# Side-chain replacements in a nanobody directed at the NAS-36 CUB domain

The surface covered by this binder lies on the CUB domain of the zinc metalloproteinase NAS-36 from *Caenorhabditis elegans*. It consists mostly of loops, in which acidic side chains sit alongside prolines and other hydrophobic groups. The binder is a nanobody (VHH) of 126 residues.

Target sequence: CGGIIKLTEEWKEIESPNYPDPGYEADQKCSWLLKAEKGKRVEIEFIEDFSFLCTSTCVDFVELKISDDLRNTGFRFCCYDKPEISFVSQTDTAIIIFRSQLSTDIGFKIQAKST

Starting nanobody sequence: QVQLVETGGGLVQPGGSLRLSCTASGFTFSDHLMRWVRQAPGKGLEWLSGIGTIGFTATYADSVKGRFTISRDNAKNTLYLQMNSLQPDDTAVYFCAARVGKSDYVIDLYGRFSYWGQGTQVTVSS

Predicted starting complex, target first:
Amino acid sequence: CGGIIKLTEEWKEIESPNYPDPGYEADQKCSWLLKAEKGKRVEIEFIEDFSFLCTSTCVDFVELKISDDLRNTGFRFCCYDKPEISFVSQTDTAIIIFRSQLSTDIGFKIQAKST
Amino acid sequence: QVQLVETGGGLVQPGGSLRLSCTASGFTFSDHLMRWVRQAPGKGLEWLSGIGTIGFTATYADSVKGRFTISRDNAKNTLYLQMNSLQPDDTAVYFCAARVGKSDYVIDLYGRFSYWGQGTQVTVSS
Repeated sequence: CGGIIKLTEEWKEIESPNYPDPGYEADQKCSWLLKAEKGKRVEIEFIEDFSFLCTSTCVDFVELKISDDLRNTGFRFCCYDKPEISFVSQTDTAIIIFRSQLSTDIGFKIQAKST
Repeated sequence: QVQLVETGGGLVQPGGSLRLSCTASGFTFSDHLMRWVRQAPGKGLEWLSGIGTIGFTATYADSVKGRFTISRDNAKNTLYLQMNSLQPDDTAVYFCAARVGKSDYVIDLYGRFSYWGQGTQVTVSS
């Protein structure tokens, strides 16, 4: 899982392992590097079913790195409420990190495009 | 009262096709991930396929990928399994199941509970 994805204006889907059933397993890691077309940005939306182990520190999570400095920790999501807004990167590059440590759950699905 | 009722099983020749249906009542069908599982004679349960709540994303076991198609119609509270290119090794009792978990935050020791149907027999024989 993971890798480099060169985006176009068409939506491209990215999902956690074994999504949505049986779902992700403990001790899994995936990272995706999303590249928009030159001069454009990465647009990301969460779609369909979403669920992670619900902990205050997001032990199992999906993280969006959409800032102009991708070394910084991005927005981490876990628990049961799917983020319902669209995210747009500050540059032509975004990183999606999925990490599971403790449990199994549905995970996530996103769609992304160059915008 | 929760009910899942499978229909569409029967006897079919190798290479044939069958379509199974599973009709749900007693719970909100559209809130639940659904799956198909089978049990061959003398064997344990084998997960075959699962589908998300809105029906857009499905997963399959390697043993059935490309031959079986899961789908759902939330307006009819019905889950389907289209089975093509059936072989004798597909002979089993086929069960539909609904994943339970939206109403209970606590993850149990065995992962997740399911509602189960009574099963429908599929026999592939020349």

All structures and outcomes here are computed by a predictive model, not measured, and real binding may differ. Residues are numbered sequentially along each chain, not by an antibody scheme. Each step modifies the template, meaning the best design so far, and is compared with it.

All three complementarity-determining regions (CDRs) of the starting nanobody meet the target. CDR1 lies against target Pro20, Asp21 and Ile106, while CDR2 spans target Tyr19 to Asp21, Glu48, Asp49 and Lys109. CDR3 reaches target Pro22, Cys54 and Asp105, and framework Trp47 contacts target Asp21 and Pro22.

## Step 1: p.Gly50Met

With p.Gly50Met, predicted binding deteriorates sharply against the template. Binder Gly50, in CDR2, only grazes target Asp21, and the methionine variant cannot be placed reliably on the target. The space beside this glycine is probably too small for a long side chain, and Gly50 stays.

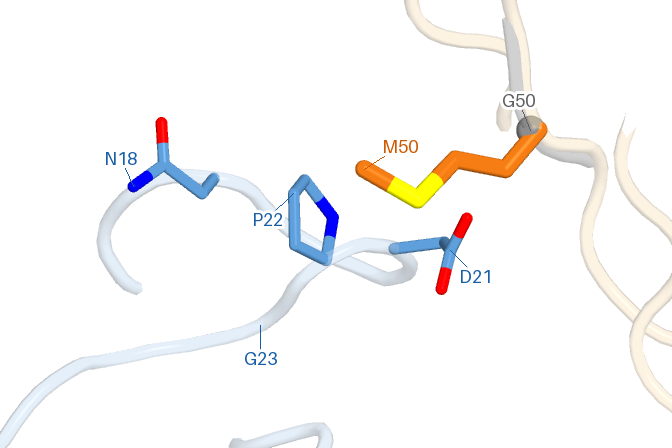
The p.Gly50Met replacement laid onto the template's pose, with the old residue in gray, the new in orange, and target Asn18, Asp21, Pro22 and Gly23 in blue. Here and below, any dashes link polar atoms that lie close in one sampled model; only those that persist from model to model count as bonds in the text.

## Step 2: p.Arg35Thr and p.Thr57Tyr

In the modelled complex, the variant with p.Arg35Thr and p.Thr57Tyr binds far less favorably than the template. Binder Arg35, in CDR1, ordinarily forms a salt bridge with target Asp21. Binder Thr57, in CDR2, rests against target Tyr19 and Pro20 and hydrogen-bonds to Glu48 and Lys109. The variant has no dependable binding mode, and this step cannot apportion the loss. Neither replacement is kept.

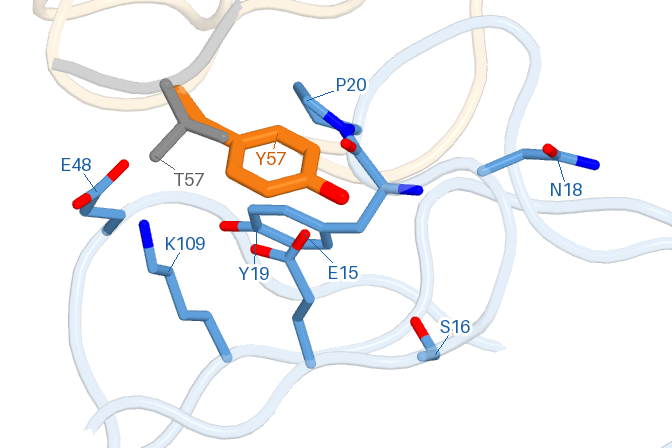
The p.Thr57Tyr replacement among target residues including Tyr19, Pro20, Glu48 and Lys109.

## Step 3: p.Arg35Thr

Assessed alone, p.Arg35Thr is predicted to bind much less strongly than the template. Threonine is neutral and too short to reproduce the salt bridge to target Asp21, and the nanobody's position again becomes uncertain. This replacement thus suffices for a large loss, which leaves the effect of p.Thr57Tyr unresolved. The template retains Arg35.

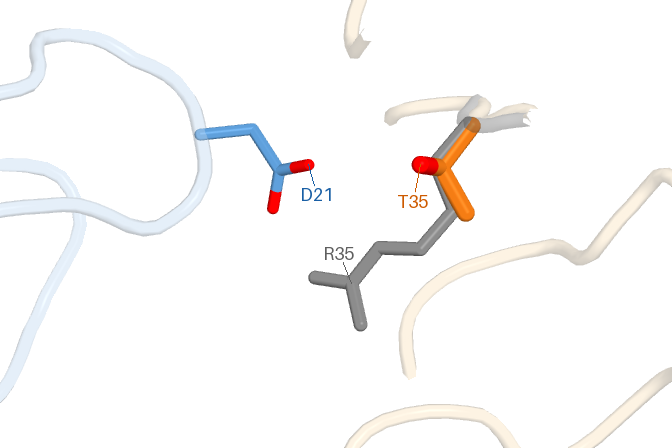
The p.Arg35Thr replacement beside target Asp21.

## Step 4: p.Thr59His

Compared with the template, the binder carrying p.Thr59His shows a gain in predicted affinity. Binder Thr59, in CDR2, hydrogen-bonds to the backbone of target Asp21. Histidine instead bonds to target Asn18 and lies against both Asn18 and Asp21. Its ring plausibly helps by covering more of the loop while still offering a polar partner. The variant becomes the template.

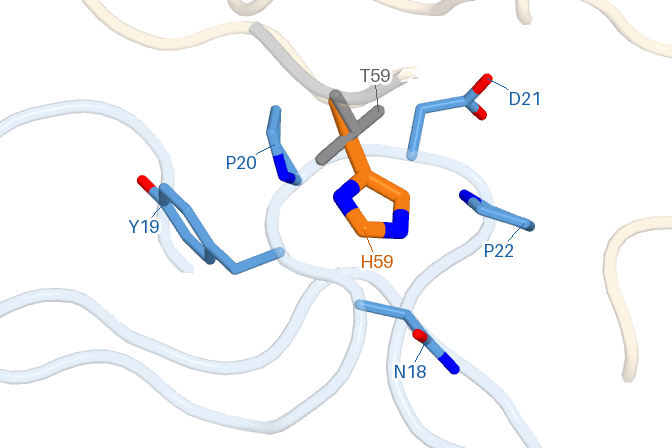
The p.Thr59His replacement with the target segment from Asn18 to Pro22.

## Step 5: p.Arg99Leu

In the p.Arg99Leu variant, the computed association with the target is far weaker than in the template. Binder Arg99, in CDR3, forms a salt bridge with target Asp105, whereas leucine yields no credible complex. A hydrocarbon side chain presumably leaves that carboxylate short of a partner. Leucine is set aside.

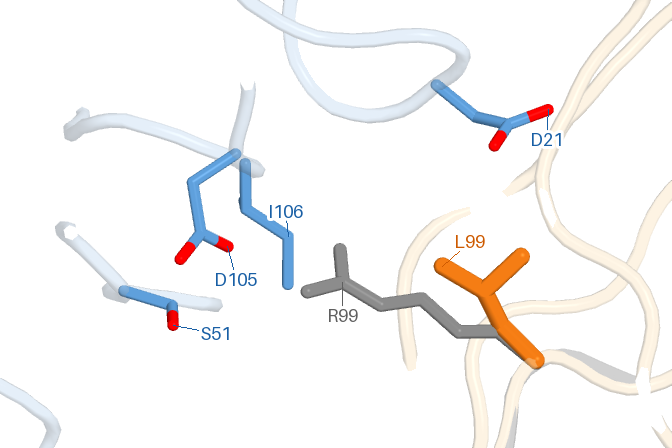
The p.Arg99Leu replacement with target Asp21, Ser51, Asp105 and Ile106.

## Step 6: p.Arg99Asp

With p.Arg99Asp, modelled binding falls far below that of the template. The cation paired with target Asp105 gives way to an anion, and no trustworthy orientation emerges. Repulsion may contribute, although the leucine result suggests that losing arginine is damaging enough. The template is unchanged.

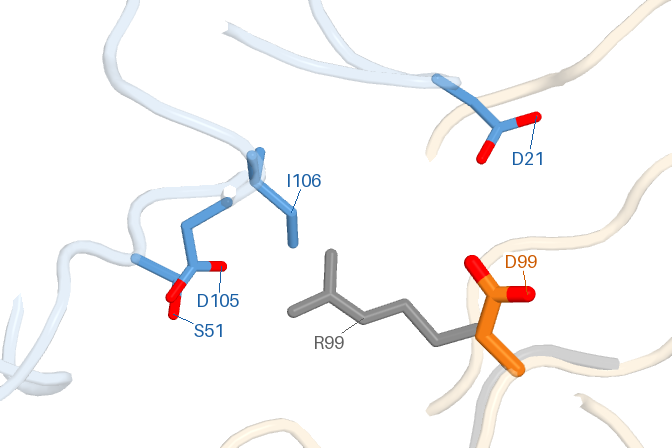
The p.Arg99Asp replacement near target Asp21, Ser51, Asp105 and Ile106.

## Step 7: p.Arg99Ala and p.Ser103Asn

In the predicted complex, the variant with p.Arg99Ala and p.Ser103Asn binds much less favorably than the template. Binder Ser103, also in CDR3, merely brushes target Tyr80 and Asp105 beforehand, and the variant's contacts cannot be assigned. Removal of the binder's Arg99 salt bridge would fit the two preceding steps, but the replacements are not separated here. Both are dropped.

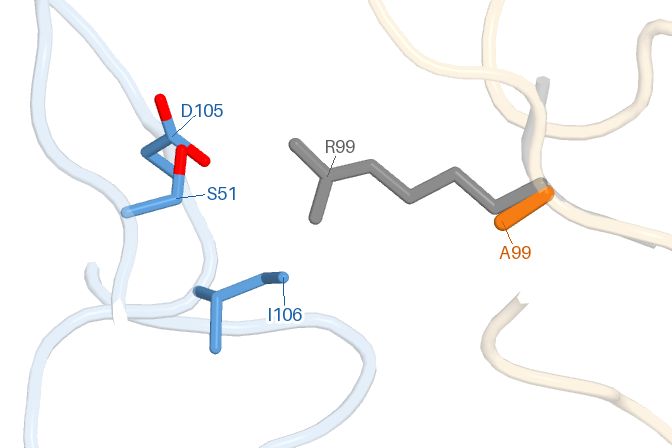
The p.Arg99Ala replacement with target Ser51, Asp105 and Ile106.

## Step 8: p.Thr57Met

The p.Thr57Met variant is expected to bind far less strongly than the template. Threonine offers a hydroxyl for target Glu48 and Lys109 and a compact nonpolar surface for Tyr19 and Pro20. Methionine is longer and lacks the hydroxyl, which may be why no convincing complex results. Binder Thr57 remains.

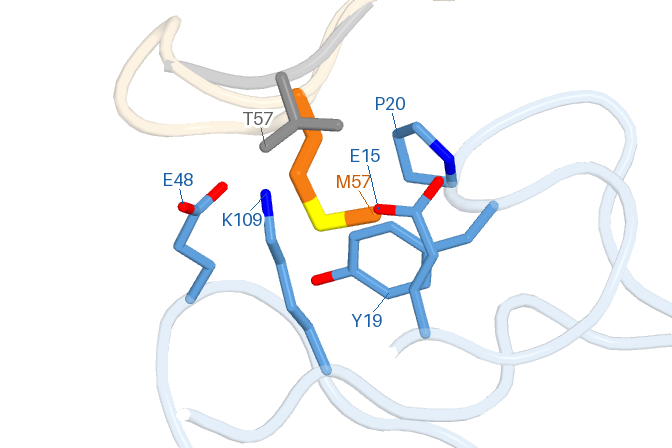
The p.Thr57Met replacement among target Glu15, Tyr19, Pro20, Glu48 and Lys109.

## Step 9: p.Gly52Tyr

Relative to the template, the binder carrying p.Gly52Tyr shows a large loss of computed affinity. Binder Gly52, in CDR2, makes only marginal contact with target Pro20 and Asp49, yet tyrosine leaves the binding mode undefined. The absence of a side chain probably lets this loop approach the target closely. Glycine is retained.

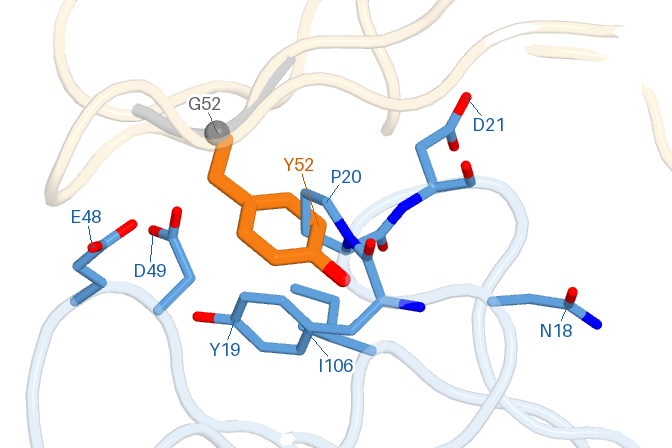
The p.Gly52Tyr replacement among target residues including Pro20, Glu48, Asp49 and Ile106.

## Step 10: p.Gly52Ile and p.Val106His

In the variant with p.Gly52Ile and p.Val106His, the predicted interaction is much weaker than in the template. Binder Val106, in CDR3, only skims target Thr104, and neither new residue can be located dependably against the target. Crowding by isoleucine near target Pro20 and Asp49 would agree with the tyrosine result, though histidine may also contribute. Neither is carried forward.

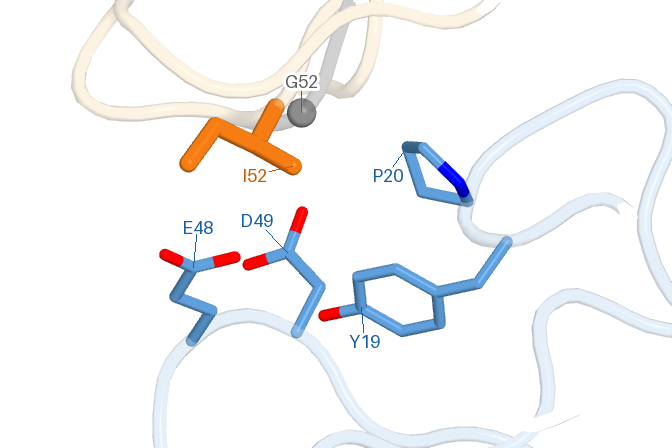
The p.Gly52Ile replacement with target Tyr19, Pro20, Glu48 and Asp49.

## Step 11: p.Thr53Pro

With p.Thr53Pro, expected binding worsens greatly against the template. Binder Thr53, in CDR2, sits against target Asp49 and hydrogen-bonds to it through both backbone and side chain. Proline has neither an amide hydrogen nor a hydroxyl, and it restricts the backbone. Any of these features could explain the lack of a well-defined complex, and threonine stays.

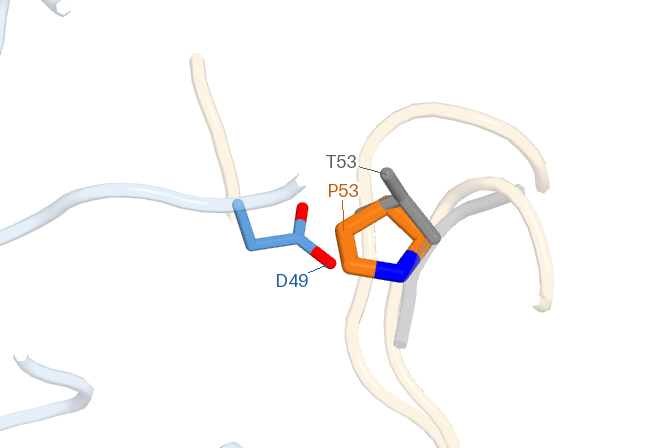
The p.Thr53Pro replacement beside target Asp49.

## Step 12: p.Leu33Phe

Modelled with the target, the p.Leu33Phe variant binds far less favorably than the template. Binder Leu33, in CDR1, nestles against target Pro20 and Ile106, but the phenylalanine variant finds no reliable fit. Since both side chains are hydrophobic, the size and rigidity of the ring are the likely obstacle. The replacement is rejected.

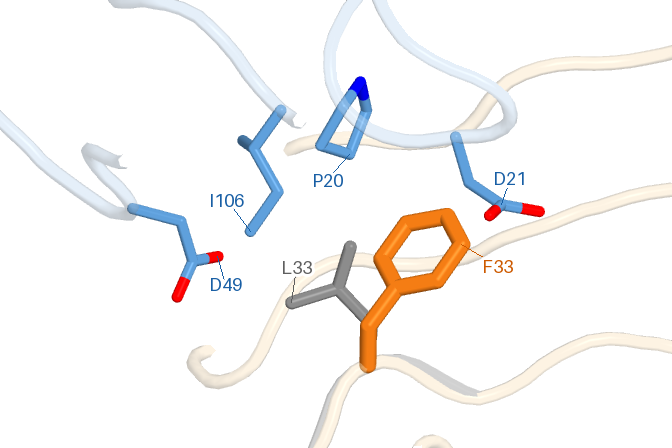
The p.Leu33Phe replacement with target Pro20, Asp21, Asp49 and Ile106.

## Step 13: p.Leu33Lys

The p.Leu33Lys variant is computed to bind much less strongly than the template. Although target Asp21 and Asp49 are nearby, lysine gives no secure placement. Its charge probably suits the nonpolar contact with target Pro20 and Ile106 poorly, so shape and polarity both appear to matter. The template keeps Leu33.

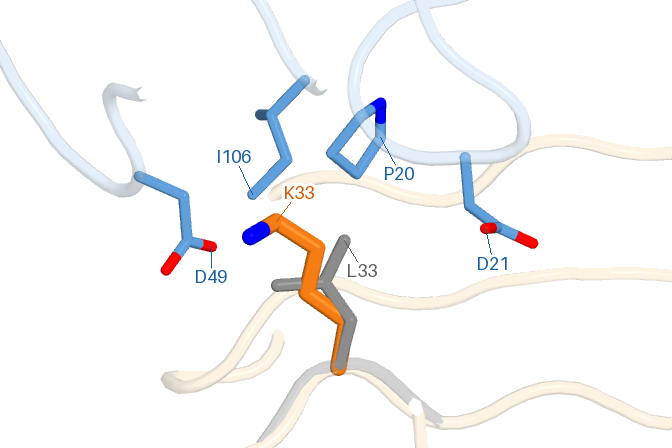
The p.Leu33Lys replacement near target Pro20, Asp21, Asp49 and Ile106.

## Step 14: p.Phe56Asn and p.Val106Glu

In comparison with the template, the binder carrying p.Phe56Asn and p.Val106Glu gains predicted affinity. Binder Phe56, in CDR2, leans on target Glu48, which the asparagine scarcely reaches. At binder position 106, a glancing contact with target Thr104 becomes an equally light one with target Ser103.

These contacts do not explain the gain. Polar groups may be better suited to the rim of the interface, but neither replacement can be credited alone. Both join His59 in the template.

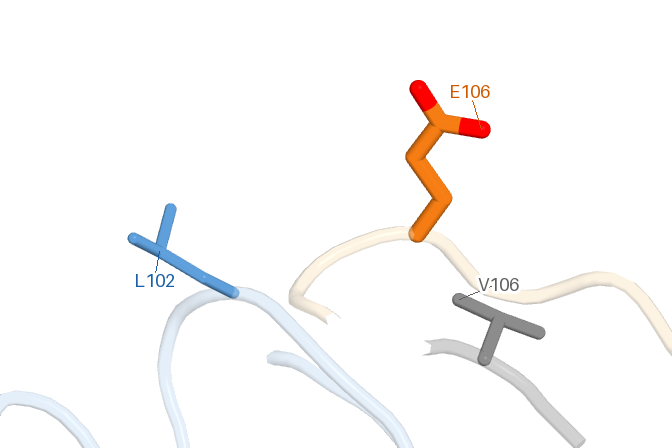
The p.Val106Glu replacement near target Leu102.

## Step 15: p.Gly52Phe

In the p.Gly52Phe variant, the modelled association is far weaker than in the template. Like tyrosine and isoleucine, phenylalanine adds bulk where glycine passes target Pro20 and Asp49, and the geometry of the complex is again unresolved. The shared result points to a lack of room. Binder Gly52 is kept.

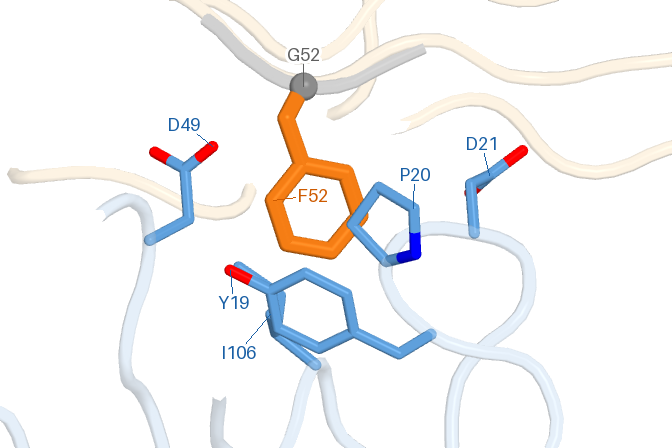
The p.Gly52Phe replacement among target Tyr19, Pro20, Asp21, Asp49 and Ile106.

## Step 16: p.Ser103His

With p.Ser103His, predicted binding improves over the template. In the current template, binder Ser103 hydrogen-bonds to target Asp105. Histidine gives up that bond and settles against target Tyr80. The nanobody also shifts on the target, and binder Phe113 comes to rest on target Asp21. The benefit may arise from the meeting of two aromatic side chains, from the repositioning, or from both. His103 enters the template.

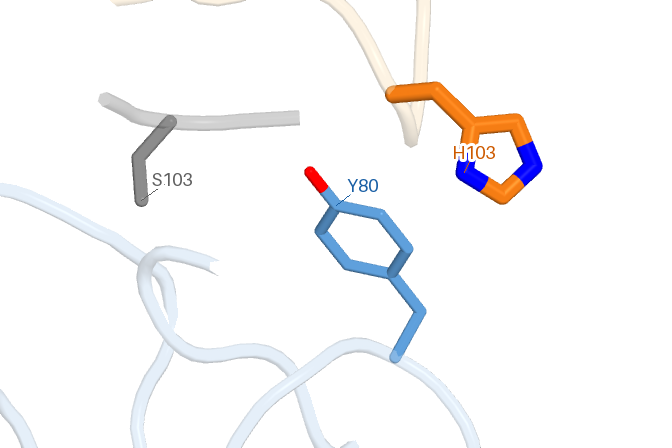
The p.Ser103His replacement beside target Tyr80.

## Step 17: p.Ala58Leu

In the computed complex, the p.Ala58Leu variant binds much less favorably than the template. Binder Ala58, in CDR2, lightly touches target Pro20, whereas leucine makes no persistent target contact. The neighboring His59 loses its hydrogen bond to target Asn18 and its packing against Asp21, while binder Lys102 gains contact with target Tyr80. The disturbance in CDR2 apparently outweighs that addition, and alanine stays.

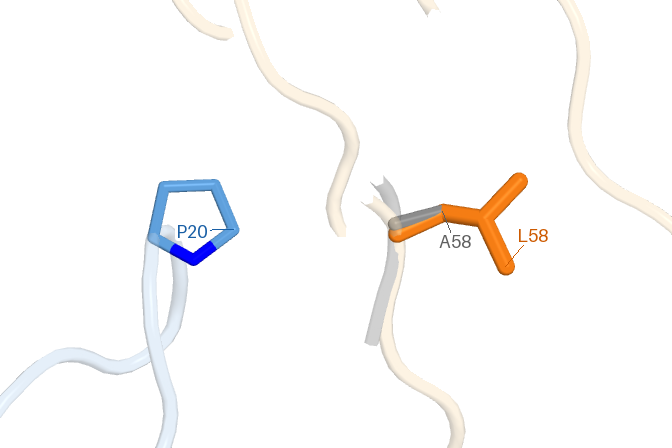
The p.Ala58Leu replacement near target Pro20.

## Step 18: p.Thr57Lys

The p.Thr57Lys variant is predicted to bind far less strongly than the template. Lysine could in principle pair with target Glu48, but it would also approach target Lys109, and no reliable arrangement is found. As with methionine, a long side chain seems unable to reproduce threonine's hydrogen bonds and close fit. The replacement is not adopted.

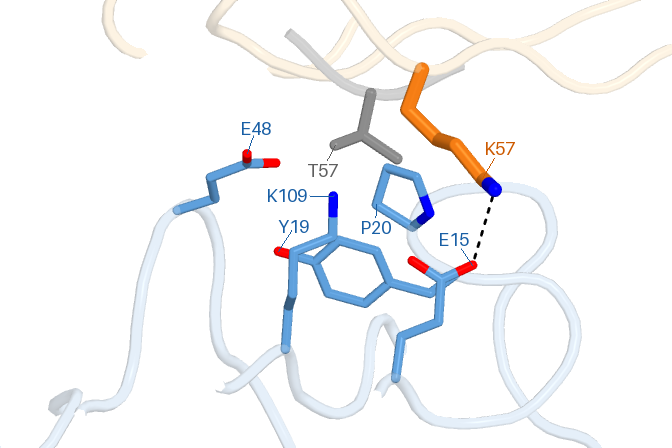
The p.Thr57Lys replacement among target Glu15, Tyr19, Pro20, Glu48 and Lys109.

## The resulting design

The best design of the series is the template from step 16, which carries p.Phe56Asn, p.Thr59His, p.Ser103His and p.Val106Glu. Its predicted binding is far better than that of the starting nanobody, and its interface is modelled with confidence. Binder Arg112, initially hydrogen-bonded to the backbone of target Pro22, now forms a salt bridge with target Asp105.

Final nanobody sequence: QVQLVETGGGLVQPGGSLRLSCTASGFTFSDHLMRWVRQAPGKGLEWLSGIGTIGNTAHYADSVKGRFTISRDNAKNTLYLQMNSLQPDDTAVYFCAARVGKHDYEIDLYGRFSYWGQGTQVTVSS

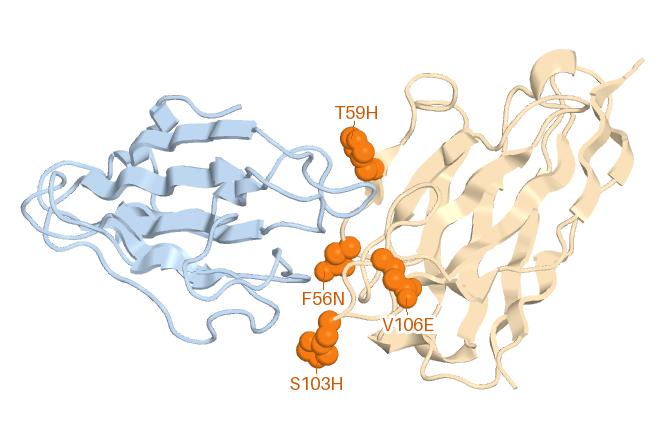
The whole final complex, with the target in pale blue, the binder in pale orange and the side chains that differ from the start as orange spheres.

## What the target asks of a binder

The predictions favor arginines at binder positions 35 and 99, opposite target Asp21 and Asp105, and a medium-sized aliphatic residue, Leu33, against target Pro20 and Ile106. In CDR2 they favor short hydroxyl-bearing side chains, with Thr53 serving target Asp49 and Thr57 serving target Glu48 and Lys109. Binder Trp47, Ile54, Arg112 and Phe113 complete the modelled interface, though no step tests them.

Around this core, the predictions prefer histidine at binder position 59, beside target Asn18, and at 103, beside target Tyr80. They also prefer polar Asn56 and Glu106 on the binder, which are assessed only as a pair.

They disfavor added bulk at binder Gly50, Gly52 and Ala58, where sparse contact does not appear to mean spare room. The other changes to avoid in the binder are loss of Arg35 or Arg99, an aromatic or charged residue at 33, proline at 53, and a long side chain at 57.